Designing an antibody Fv against Arabidopsis glutaredoxin-C1

The binder covered the surface of Arabidopsis thaliana glutaredoxin-C1 around its Cys-Gly-Tyr-Cys motif, where a loop runs into a helix, along with neighbouring loop and helical residues. This patch mixes aromatic and aliphatic side chains with charges of both signs. Every structure here was predicted, and every outcome was inferred from those predictions without any measurement.

Target sequence: MGSMFSGNRMSKEEMEVVVNKAKEIVSAYPVVVFSKTYCGYCQRVKQLLTQLGATFKVLELDEMSDGGEIQSALSEWTGQTTVPNVFIKGNHIGGCDRVMETNKQGKLVPLLTEAGAIADNSSQL

Starting Fv: VH: EVQLLESGGGLVQPGGSLRLSCAASGIDLSEPSVMYWVRQAPGKGLEWIGSIDNIIEDITYYADSAKGRFTISRDNSKNTLYLQMNSLRAEDTAVYYCARDSGDDEPVLYLWGQGTLVTVSS VL: DIQMTQSPSSLSASVGDRVTITCQASESIKHRLVAWYQQKPGKAPKLLIYRADNLESGVPSRFSGSGSGTDFTLTISSLQPEDFATYYCQQNGNLLDIVLTFGGGTKVEIK

Backbone model:
């Protein structure tokens, strides 16, 4: 019974299935935030996106039966083990620090607008 | 090796001021985190004094007992957190701890300094 | 601010006893964001339990936590000599304000 019982590791095949699920999720929405309900940094990212007027999809991994598997798959796919884990237009942006830095550089609103998450009012000109 | 080390405690008269330092080693305070000041009066319990969050900009939060008298700041070039205490009173006599969260996932006081004693007495 | 009423304030117990310490919050703690700390004289507190019932790495399995809403409990299933210390609960139920409240503490003494 030794080491075969040691953890929640997915087989290679199981991991591939969950990675593909994660990829389908991020491609289905302009913005995806993988989150946990008790995570303060997750709430800060959601607050920023809301203040910017963005539409975004939240997956609260701590409330999902396969949330642990999804988090493991995101780590395998992107190298990021933590939440929040943010995607815009299917592209991995990163965690809270990367989202905040992207916003500070003035690059976040253009990315959100290009993804269709924010209305482009300048088109009225 | 990751450490927080408080300094700057000592004896001060009521109405006086004191600045405490919390020097970090083995961690980089410029990385996103929440840091805390917690005090403990002799023979008493733990009291949260305030927090500083550097995710967006340095945002500070204070307990009612500290508002208007205490200021939390940090200097990333020195990897150091500060507590400026003004208008000190006898009831501010305590051991003062700095602490840091665990990073992104758990909002708990994970890493603690050893504490520094502040005595406010005439 | 959320107040944490911790009881008892002190207790005397023998090695091998089951010890139960409670905290009651003045309002419901969202997401069970309650932690428990152990403090020995002259030392900084040490994290034992986070998010109500998660055991911190390296903490003996005789420690456990439970609860939700306003009522939270720390249990030591079989008290050991090294467990004579003061225990504190702490809440962080409003993640946006980063405002913490500690319970008043429970001193566990040898009988």
């Amino acid at each position: 019974m030794g080491s075969m019982f040691s953890g929640n590791r997915m087989s290679k095949e199981e991991m591939e299935v969950v990675v593909n699920k994660a990829k389908e999720i991020v491609s289905a929405y302009p913005v995806v935030v993988f989150s946990k309900t008790y995570c303060g940094y997750c709430q800060r990212v959601k607050q920023l996106l809301t203040q910017l007027g963005a539409t975004f999809k939240v997956l609260e991994l701590d409330e999902m039966s396969d949330g642990g598997e999804i988090q493991s798959a995101l780590s395998e796919w992107t190298g990021q083990t933590t939440v929040p884990n943010v995607f815009i237009k299917g592209n991995h942006i990163g965690g809270c620090d990367r989202v905040m830095e992207t916003n500070k550089q003035g690059k976040l609103v253009p990315l959100l607008t290009e993804a269709g998450a924010i209305a482009d009012n300048s088109s009225q000109l | 090796e990751v450490q927080l080390l408080e300094s700057g405690g000592g004896l001060v008269q009521p109405g006086g001021s004191l600045r405490l330092s919390c020097a970090a080693s083995g961690i980089d305070l410029s990385e996103p985190s929440v840091m805390y000041w917690v005090r403990q009066a002799p023979g008493k319990g733990l009291e949260w004094i305030g927090s500083i969050d550097n995710i967006i900009e340095d945002i500070t939060y204070y307990a009612d007992s500290a508002k208007g008298r205490f200021t939390i700041s940090r200097d990333n070039s020195k990897n150091t957190l500060y507590l400026q205490m003004n208008s000190l009173r006898a009831e501010d006599t305590a051991v003062y701890y700095c602490a840091r969260d665990s990073g992104d996932d758990e909002p708990v006081l994970y890493l603690w300094g050893q504490g520094t004693l502040v005595t406010v007495s005439s | 601010d959320i107040q944490m009423t911790q009881s008892p304030s002190s207790l005397s117990a023998s090695v091998g006893d089951r010890v139960t310490i409670t905290c009651q919050a003045s309002e419901s703690i969202k997401h069970r964001l309650v932690a428990w700390y152990q403090q020995k004289p002259g030392k900084a507190p040490k994290l034992l339990i986070y998010r109500a019932d998660n055991l911190e790495s390296g903490v003996p399995s005789r420690f456990s936590g439970s609860g939700s809403g306003t009522d939270f409990t720390l249990t030591i299933s079989s008290l050991q000599p090294e467990d004579f210390a003061t225990y504190y609960c702490q809440q962080n139920g409003n993640l946006l304000d980063i405002v913490l409240t500690f319970g008043g503490g429970t001193k566990v003494e040898i009988k």

Numbering runs sequentially along each chain rather than following an antibody scheme. Binder residues are marked VH or VL, and unmarked residues belong to the target. In the starting model, VH Asp53 formed a salt bridge with Arg44, VH Ile55 and VH Ile56 lay against Met100, and several VL residues surrounded Tyr38. Each variant was built on the working design, the best so far, and compared with it.

The first variant changed VH Ile56 to Trp, VH Asp104 to Asn and VL Leu95 to Met. Computed binding fell sharply. These residues, in CDR-H2, H3 and L3, had rested against Met100, Thr82 and the stretch from Tyr38 to Gln43, respectively. The variant could not be placed reliably, so crowding by the large indole is only one possible cause.

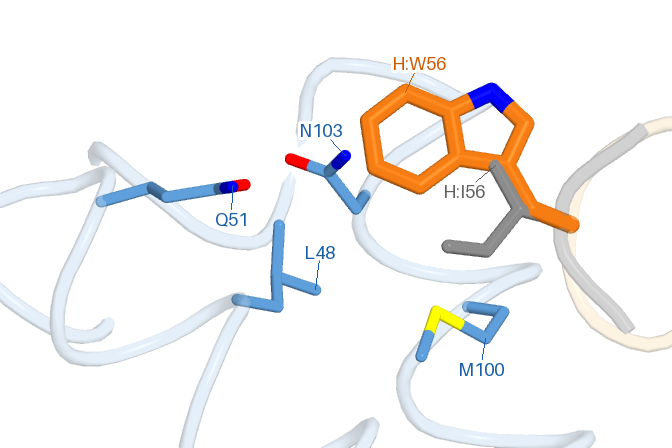
VH Ile56 to Trp, overlaid on the earlier pose near Leu48, Gln51 and Met100, with the old side chain gray, the new one orange and target residues blue. Only one of the repeated predictions is pictured each time, with dashes for its possible hydrogen bonds; the description keeps to bonds found in a majority of the models.

With VH Asp105 to Ser, VL His31 to Gln and VL Arg51 to Lys, predicted affinity was far lower. VH Asp105 had touched Val83. VL His31 in CDR-L1 and VL Arg51 in CDR-L2 had flanked Tyr38, hydrogen bonding to the Thr37 backbone and to Tyr38, respectively. No dependable pose emerged, but replacing both flat side-chain groups may have loosened their hold on the ring.

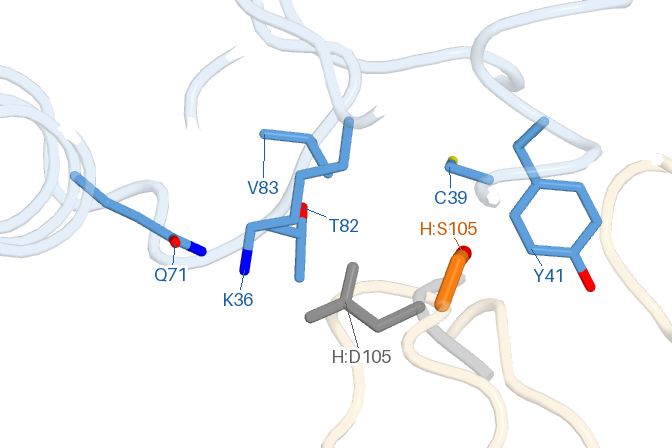
VH Asp105 to Ser, with Lys36, Cys39, Thr82 and Val83.

Next came VH Ser33 to Asn, VH Asp53 to Glu and VL Arg51 to Trp, and the modelled interface improved greatly. VH Glu53 kept the Arg44 salt bridge, while VH Ile56 gained packing against Arg44, Gln47 and Leu48. The longer acid may have let CDR-H2 settle along that helix, although no mutation was tested alone. VH Asn33 in CDR-H1 lost the serine's backbone hydrogen bond to Tyr41, and VL Trp51 lay against Tyr38 without hydrogen bonding. This became the working design.

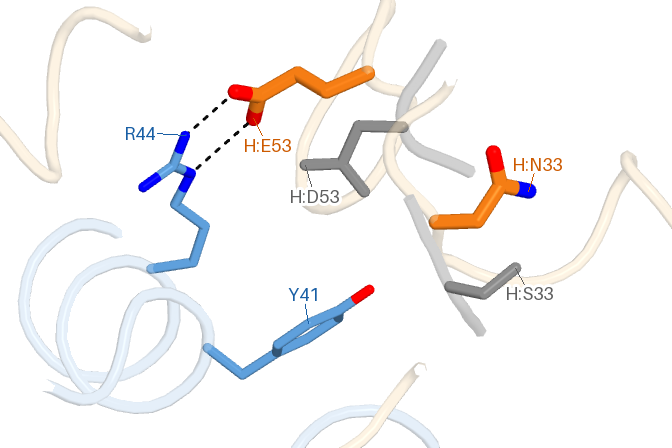
VH Asp53 to Glu and VH Ser33 to Asn, with Tyr41 and Arg44.

Changing VH Ile56 to Lys and VH Gly103 to Leu was predicted to diminish binding severely. The isoleucine had sat among Arg44, Gln47, Leu48 and Met100, and the CDR-H3 glycine had grazed Tyr41. The new pose was uncertain, but lysine would plausibly be unwelcome beside hydrophobic groups and a positive charge.

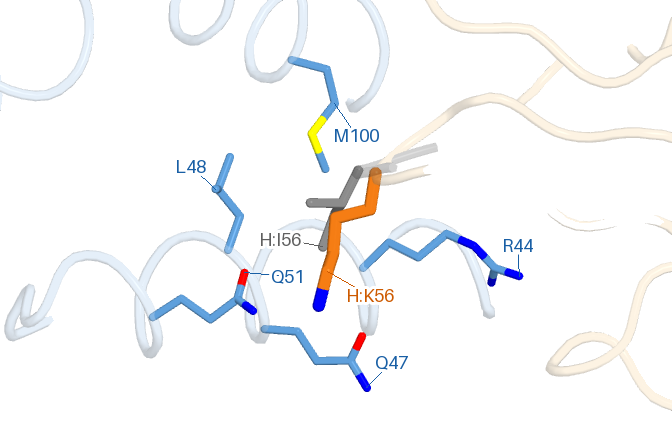
VH Ile56 to Lys, among Arg44, Gln47, Leu48 and Met100.

The fifth variant combined VH Asn33 to Lys, VH Asp101 to Asn and VL Leu33 to Thr. The modelled interface deteriorated badly. VH Asp101 in CDR-H3 had hydrogen bonded to Tyr41, which VH Asn33 only brushed, and VL Leu33 in CDR-L1 had leaned on Tyr38. An amide is a weaker acceptor than a carboxylate and threonine offers less nonpolar surface, so both tyrosines may have lost support, though no reliable pose showed this.

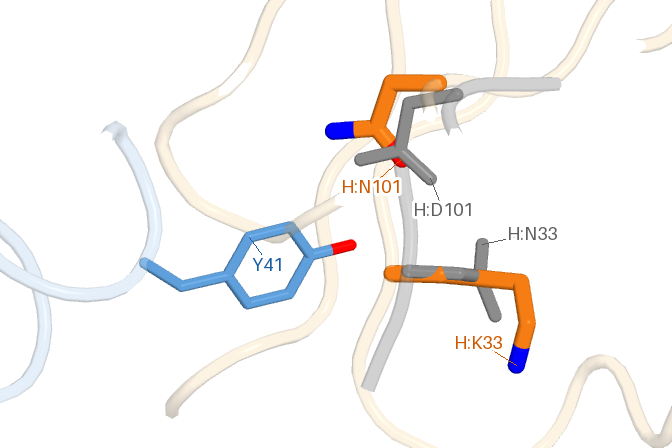
VH Asp101 to Asn and VH Asn33 to Lys, overlaid on the earlier pose beside Tyr41.

For VH Ile55 to Arg with VL Leu33 to Asn, computed binding went down steeply. VH Ile55 had nestled among Tyr41, Arg44 and Met100, and VL Leu33 against Tyr38. The complex could not be modelled with confidence. Both mutations put polar groups at packing sites, and the new arginine may also have repelled Arg44.

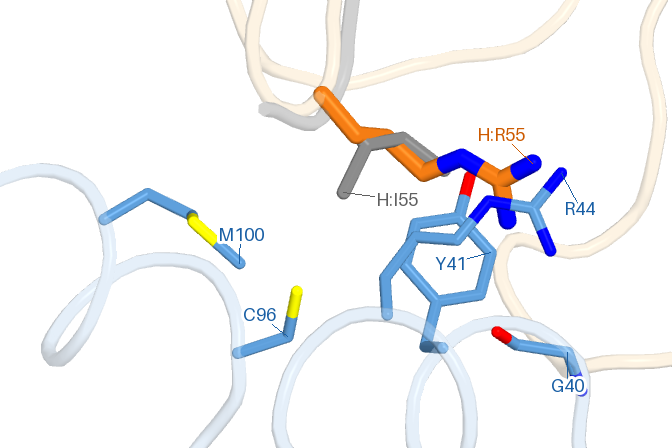
VH Ile55 to Arg, overlaid on the earlier pose near Tyr41, Arg44 and Met100.

The seventh variant carried VH Glu106 to Ile, VH Leu109 to Pro and VL Trp51 to Arg. Predicted affinity was much higher. The restored VL Arg51 hydrogen bonded to Tyr38 as well as packing against it. In CDR-H3, VH Ile106 just reached Tyr38, where the glutamate had held no stable contact, and VH position 109 stayed clear of the target. VH Asp105 gained contact with Tyr38 and a main-chain hydrogen bond to Gly40, suggesting a better seated loop, and the VL Leu96 backbone bonded to Arg44. All three mutations were carried forward.

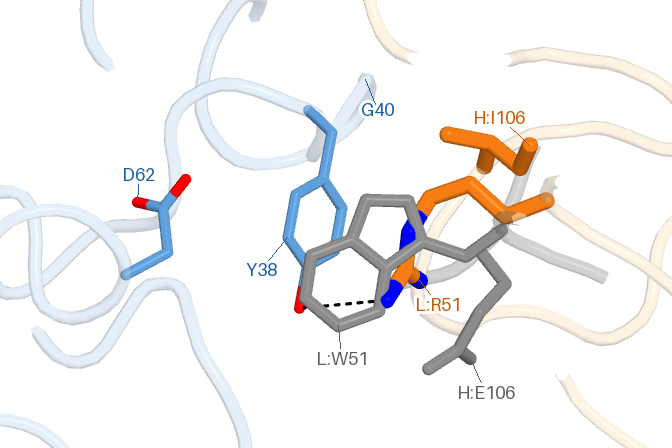
VL Trp51 to Arg and VH Glu106 to Ile, with Tyr38, Gly40 and Asp62.

After VH Asn33 to Met, VH Asp104 to Tyr and VL Leu95 to Tyr, computed binding went down. VL Leu95 had packed against Tyr38 and bonded to Arg44 through its backbone, whereas the tyrosine merely skimmed Gln43. Both VH positions remained marginal, so the CDR-L3 loss is the likeliest explanation. A new salt bridge from VH Asp105 to Lys36 did not compensate.

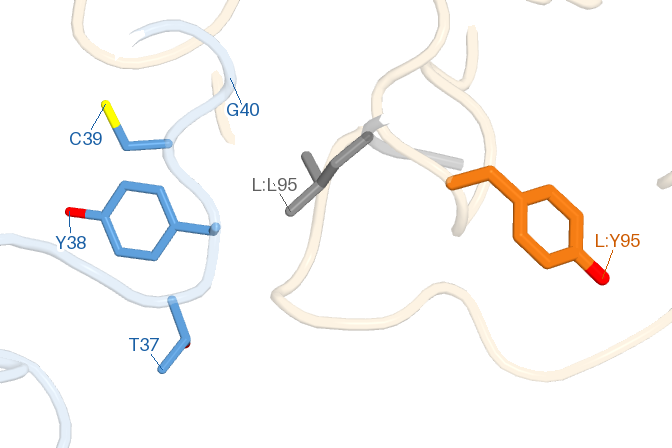
VL Leu95 to Tyr, beside Thr37, Tyr38, Cys39 and Gly40.

Mutating VH Ser30 to Asp, VH Asn54 to Leu and VH Ile55 to Met left predicted affinity far lower. The first two had lightly touched Lys104. The binder shifted, leaving VH Asp30 without a stable contact and the VH Leu54 backbone bonded to Tyr41. VH Met55 kept Tyr41, but both it and VH Ile56 lost Arg44, and VH Pro32 left Met100. Extra contact with Tyr41 apparently could not replace that packing.

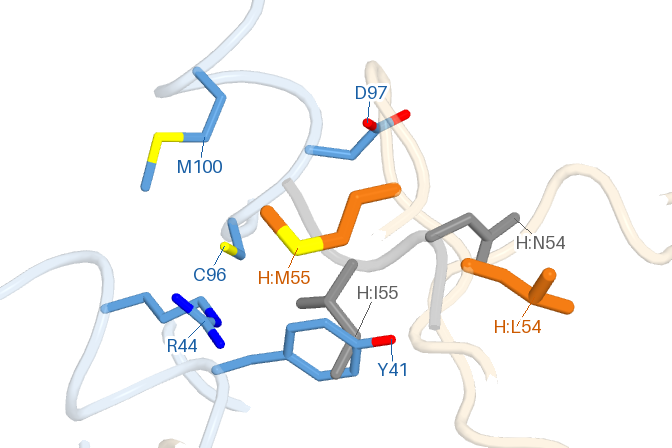
VH Ile55 to Met and VH Asn54 to Leu near Tyr41, Arg44 and Met100, with the old binder overlaid on the new pose.

The tenth variant changed VH Asn33 to Ser, VH Glu53 to Asp and VH Ile106 to Glu, and the modelled interface deteriorated markedly. These were all starting residues. VH Asp53 still paired with Arg44 and added a hydrogen bond to Tyr41, while VH Glu106 bonded to Tyr38. Yet the binder moved, again parting VH Pro32 from Met100 and VH Ile56 from Arg44. The new polar contacts seem to have mattered less than the lost fit, and VH Pro109 alone could not preserve the earlier gains.

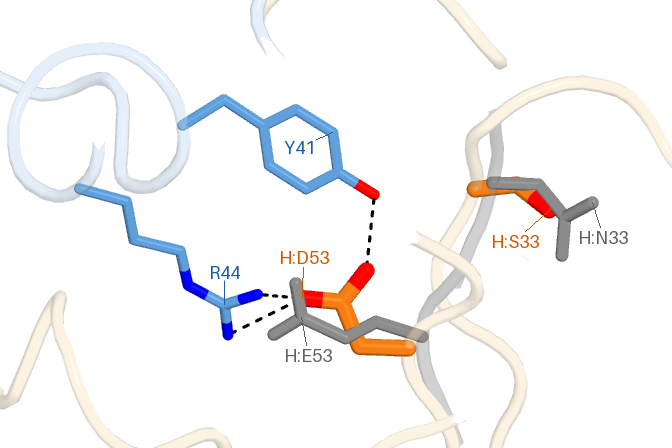
VH Glu53 to Asp and VH Asn33 to Ser near Tyr41 and Arg44, with the old binder overlaid on the new pose.

VH Pro32 to Ile together with VH Ile55 to Tyr was predicted to diminish binding greatly. The CDR-H1 proline had rested on Asp97 and Met100, but its replacement made no lasting contact. VH Tyr55 extended its packing to Cys96 and Met100, while VH Ile56 lost Arg44 and Leu48. The larger ring may have gained at its neighbour's expense.

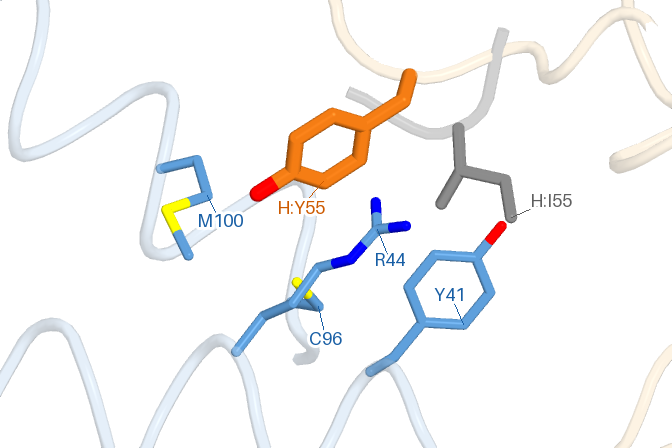
VH Ile55 to Tyr among Tyr41, Arg44, Cys96 and Met100, with the old binder overlaid on the new pose.

With VH Asp101 to Leu, VH Pro107 to Arg and VL Arg51 to His, computed binding dropped a long way. VH Asp101 and VL Arg51 had hydrogen bonded to Tyr41 and Tyr38, respectively, and VH Pro107 in CDR-H3 had brushed Gly40. No trustworthy pose resulted. Leucine's side chain cannot hydrogen bond and histidine has less reach than arginine, so both tyrosines may have lost their partners.

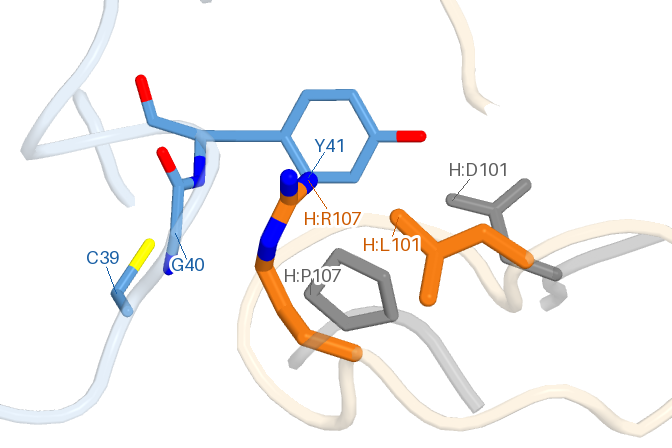
VH Pro107 to Arg and VH Asp101 to Leu, overlaid on the earlier pose near Cys39, Gly40 and Tyr41.

The thirteenth variant paired VH Glu31 to Arg with VH Pro107 to Phe. The modelled interface improved. In CDR-H1, the glutamate had placed a like charge near Asp97, and arginine turned that into a salt bridge. VH Phe107 covered Gly40, Tyr41 and Arg44, where proline had hardly reached, and glycine's lack of a side chain probably left room for the ring. VH Ile55 regained Met100, although VH Asp105 lost Tyr38. Either mutation could have contributed, and both entered the working design.

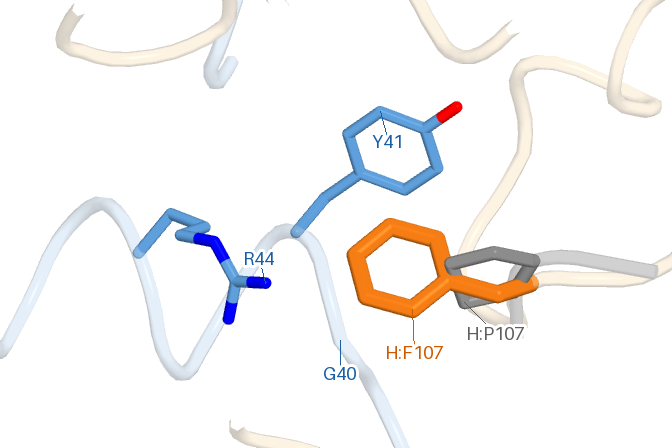
VH Pro107 to Phe, with Gly40, Tyr41 and Arg44.

Changing VH Arg31 to Tyr, VH Gly103 to Asn and VH Asp105 to Ser left predicted affinity about the same. The Asp97 salt bridge disappeared, VH Asn103 lost the glycine's faint contact with Tyr41, and VH Ile55 left Met100. VH Ser105 retained the Cys39 contact and main-chain bond to Gly40, adding a hydrogen bond to the Val83 backbone. Gains and losses may have cancelled, and the working design stood.

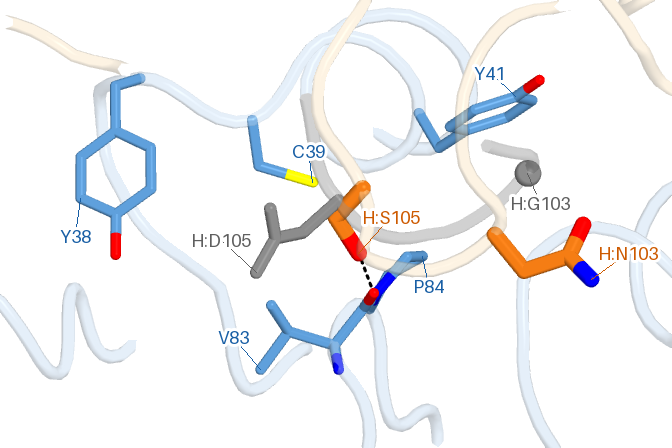
VH Asp105 to Ser and VH Gly103 to Asn, with Cys39, Tyr41 and Val83.

The fifteenth variant took VH Ile55 to Gly, VH Gly103 to Ala and VL Leu96 to Ile. Computed binding went down heavily. VH Gly55 gave up Tyr41, Arg44 and Met100, and VH Ile56 lost Arg44 and Gln47. VL Ile96 preserved the leucine's contacts with Gln43 and Arg44, and VH position 103 had hardly touched the target, so the missing CDR-H2 side chain was the probable cause.

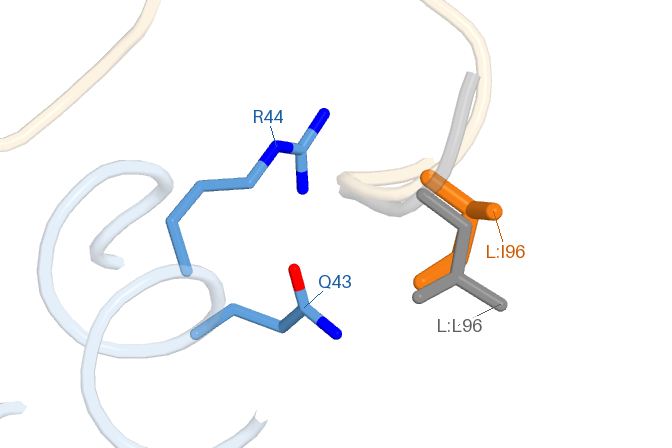
VL Leu96 to Ile, beside Gln43 and Arg44.

Predicted affinity for the combination of VH Ile55 to Phe, VH Ile56 to Leu and VL Leu96 to Pro was lower. VH Phe55 kept the isoleucine's contacts and added Cys96, but VH Leu56 retained only Leu48. VL Pro96 kept its backbone bond to Arg44 and lost Gln43, while VL Leu95 let go of Tyr38 and Arg44. As with tyrosine, a ring at VH position 55 came with poorer packing next door.

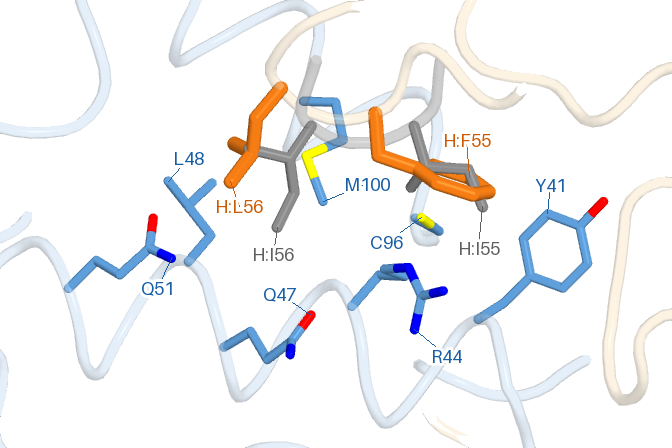
VH Ile55 to Phe and VH Ile56 to Leu, with Tyr41, Arg44, Leu48 and Met100.

In the seventeenth variant, VH Pro32 to Ile, VH Ile56 to Leu and VH Ile106 to Leu were predicted to diminish binding. VH Ile32 again lost Asp97 and Met100, and the adjacent VH Arg31 lost its salt bridge, suggesting that proline had held CDR-H1 in shape. VH Leu56 kept its other contacts but missed Arg44, while VH Leu106 packed against Tyr38 as isoleucine had.

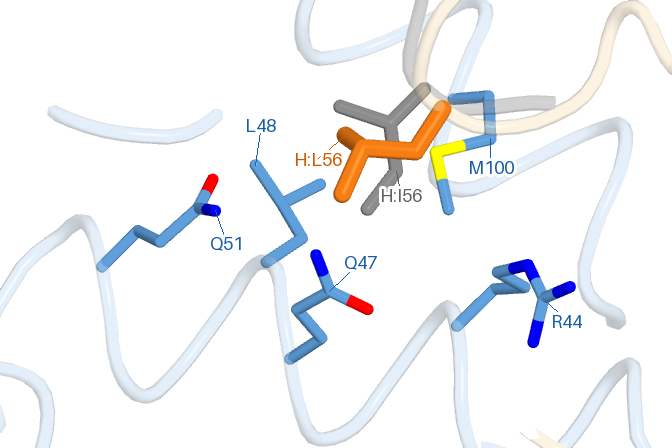
VH Ile56 to Leu, among Arg44, Gln47, Leu48 and Met100.

The thirteenth variant was the best overall, with a confidently modelled interface and far higher predicted affinity than the start. It carried VH Glu31 to Arg, Ser33 to Asn, Asp53 to Glu, Glu106 to Ile, Pro107 to Phe and Leu109 to Pro, all in VH, while VL ended unchanged.

Final Fv: VH: EVQLLESGGGLVQPGGSLRLSCAASGIDLSRPNVMYWVRQAPGKGLEWIGSIENIIEDITYYADSAKGRFTISRDNSKNTLYLQMNSLRAEDTAVYYCARDSGDDIFVPYLWGQGTLVTVSS VL: DIQMTQSPSSLSASVGDRVTITCQASESIKHRLVAWYQQKPGKAPKLLIYRADNLESGVPSRFSGSGSGTDFTLTISSLQPEDFATYYCQQNGNLLDIVLTFGGGTKVEIK

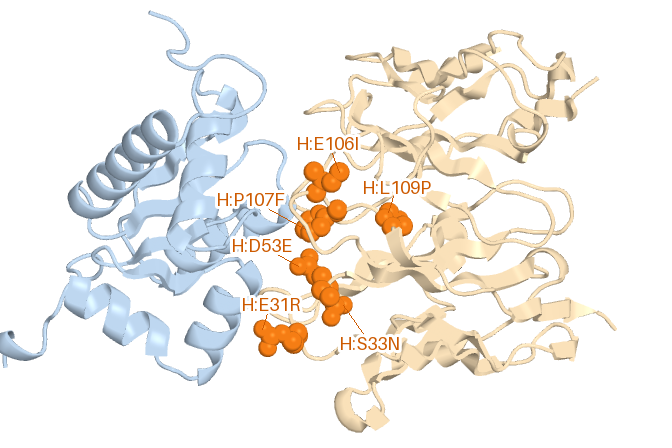
The whole final complex, with the target pale blue, the binder pale orange and side chains that differ from the start as orange spheres.

The predictions favor a binder that encloses Tyr38, Tyr41 and Arg44 and extends hydrophobic packing to Leu48 and Met100, though mutations always came in groups and each preference is an inference. Around Tyr38, they favor VL Arg51 for hydrogen bonding, with VL His31, VL Leu95 and an aliphatic VH residue 106 for packing. Tyr41 suits an acceptor such as VH Asp101, and the surface over Gly40 suits an aromatic such as VH Phe107. Arg44 is best met by VH Glu53 and the backbone of VL Leu95 and VL Leu96, with isoleucines at VH 55 and 56 spanning the surface toward Met100. Near Asp97, the models favor VH Pro32 and no acid at VH 31, where the salt bridge appeared dispensable. VH 105 accepted aspartate or serine with its backbone bonded to Gly40. The predictions argue against positive charge, aromatic bulk or glycine in place of the paired isoleucines, against removing the tyrosines' hydrogen-bond partners, and against adding contacts at the cost of the fit around Arg44 and Met100.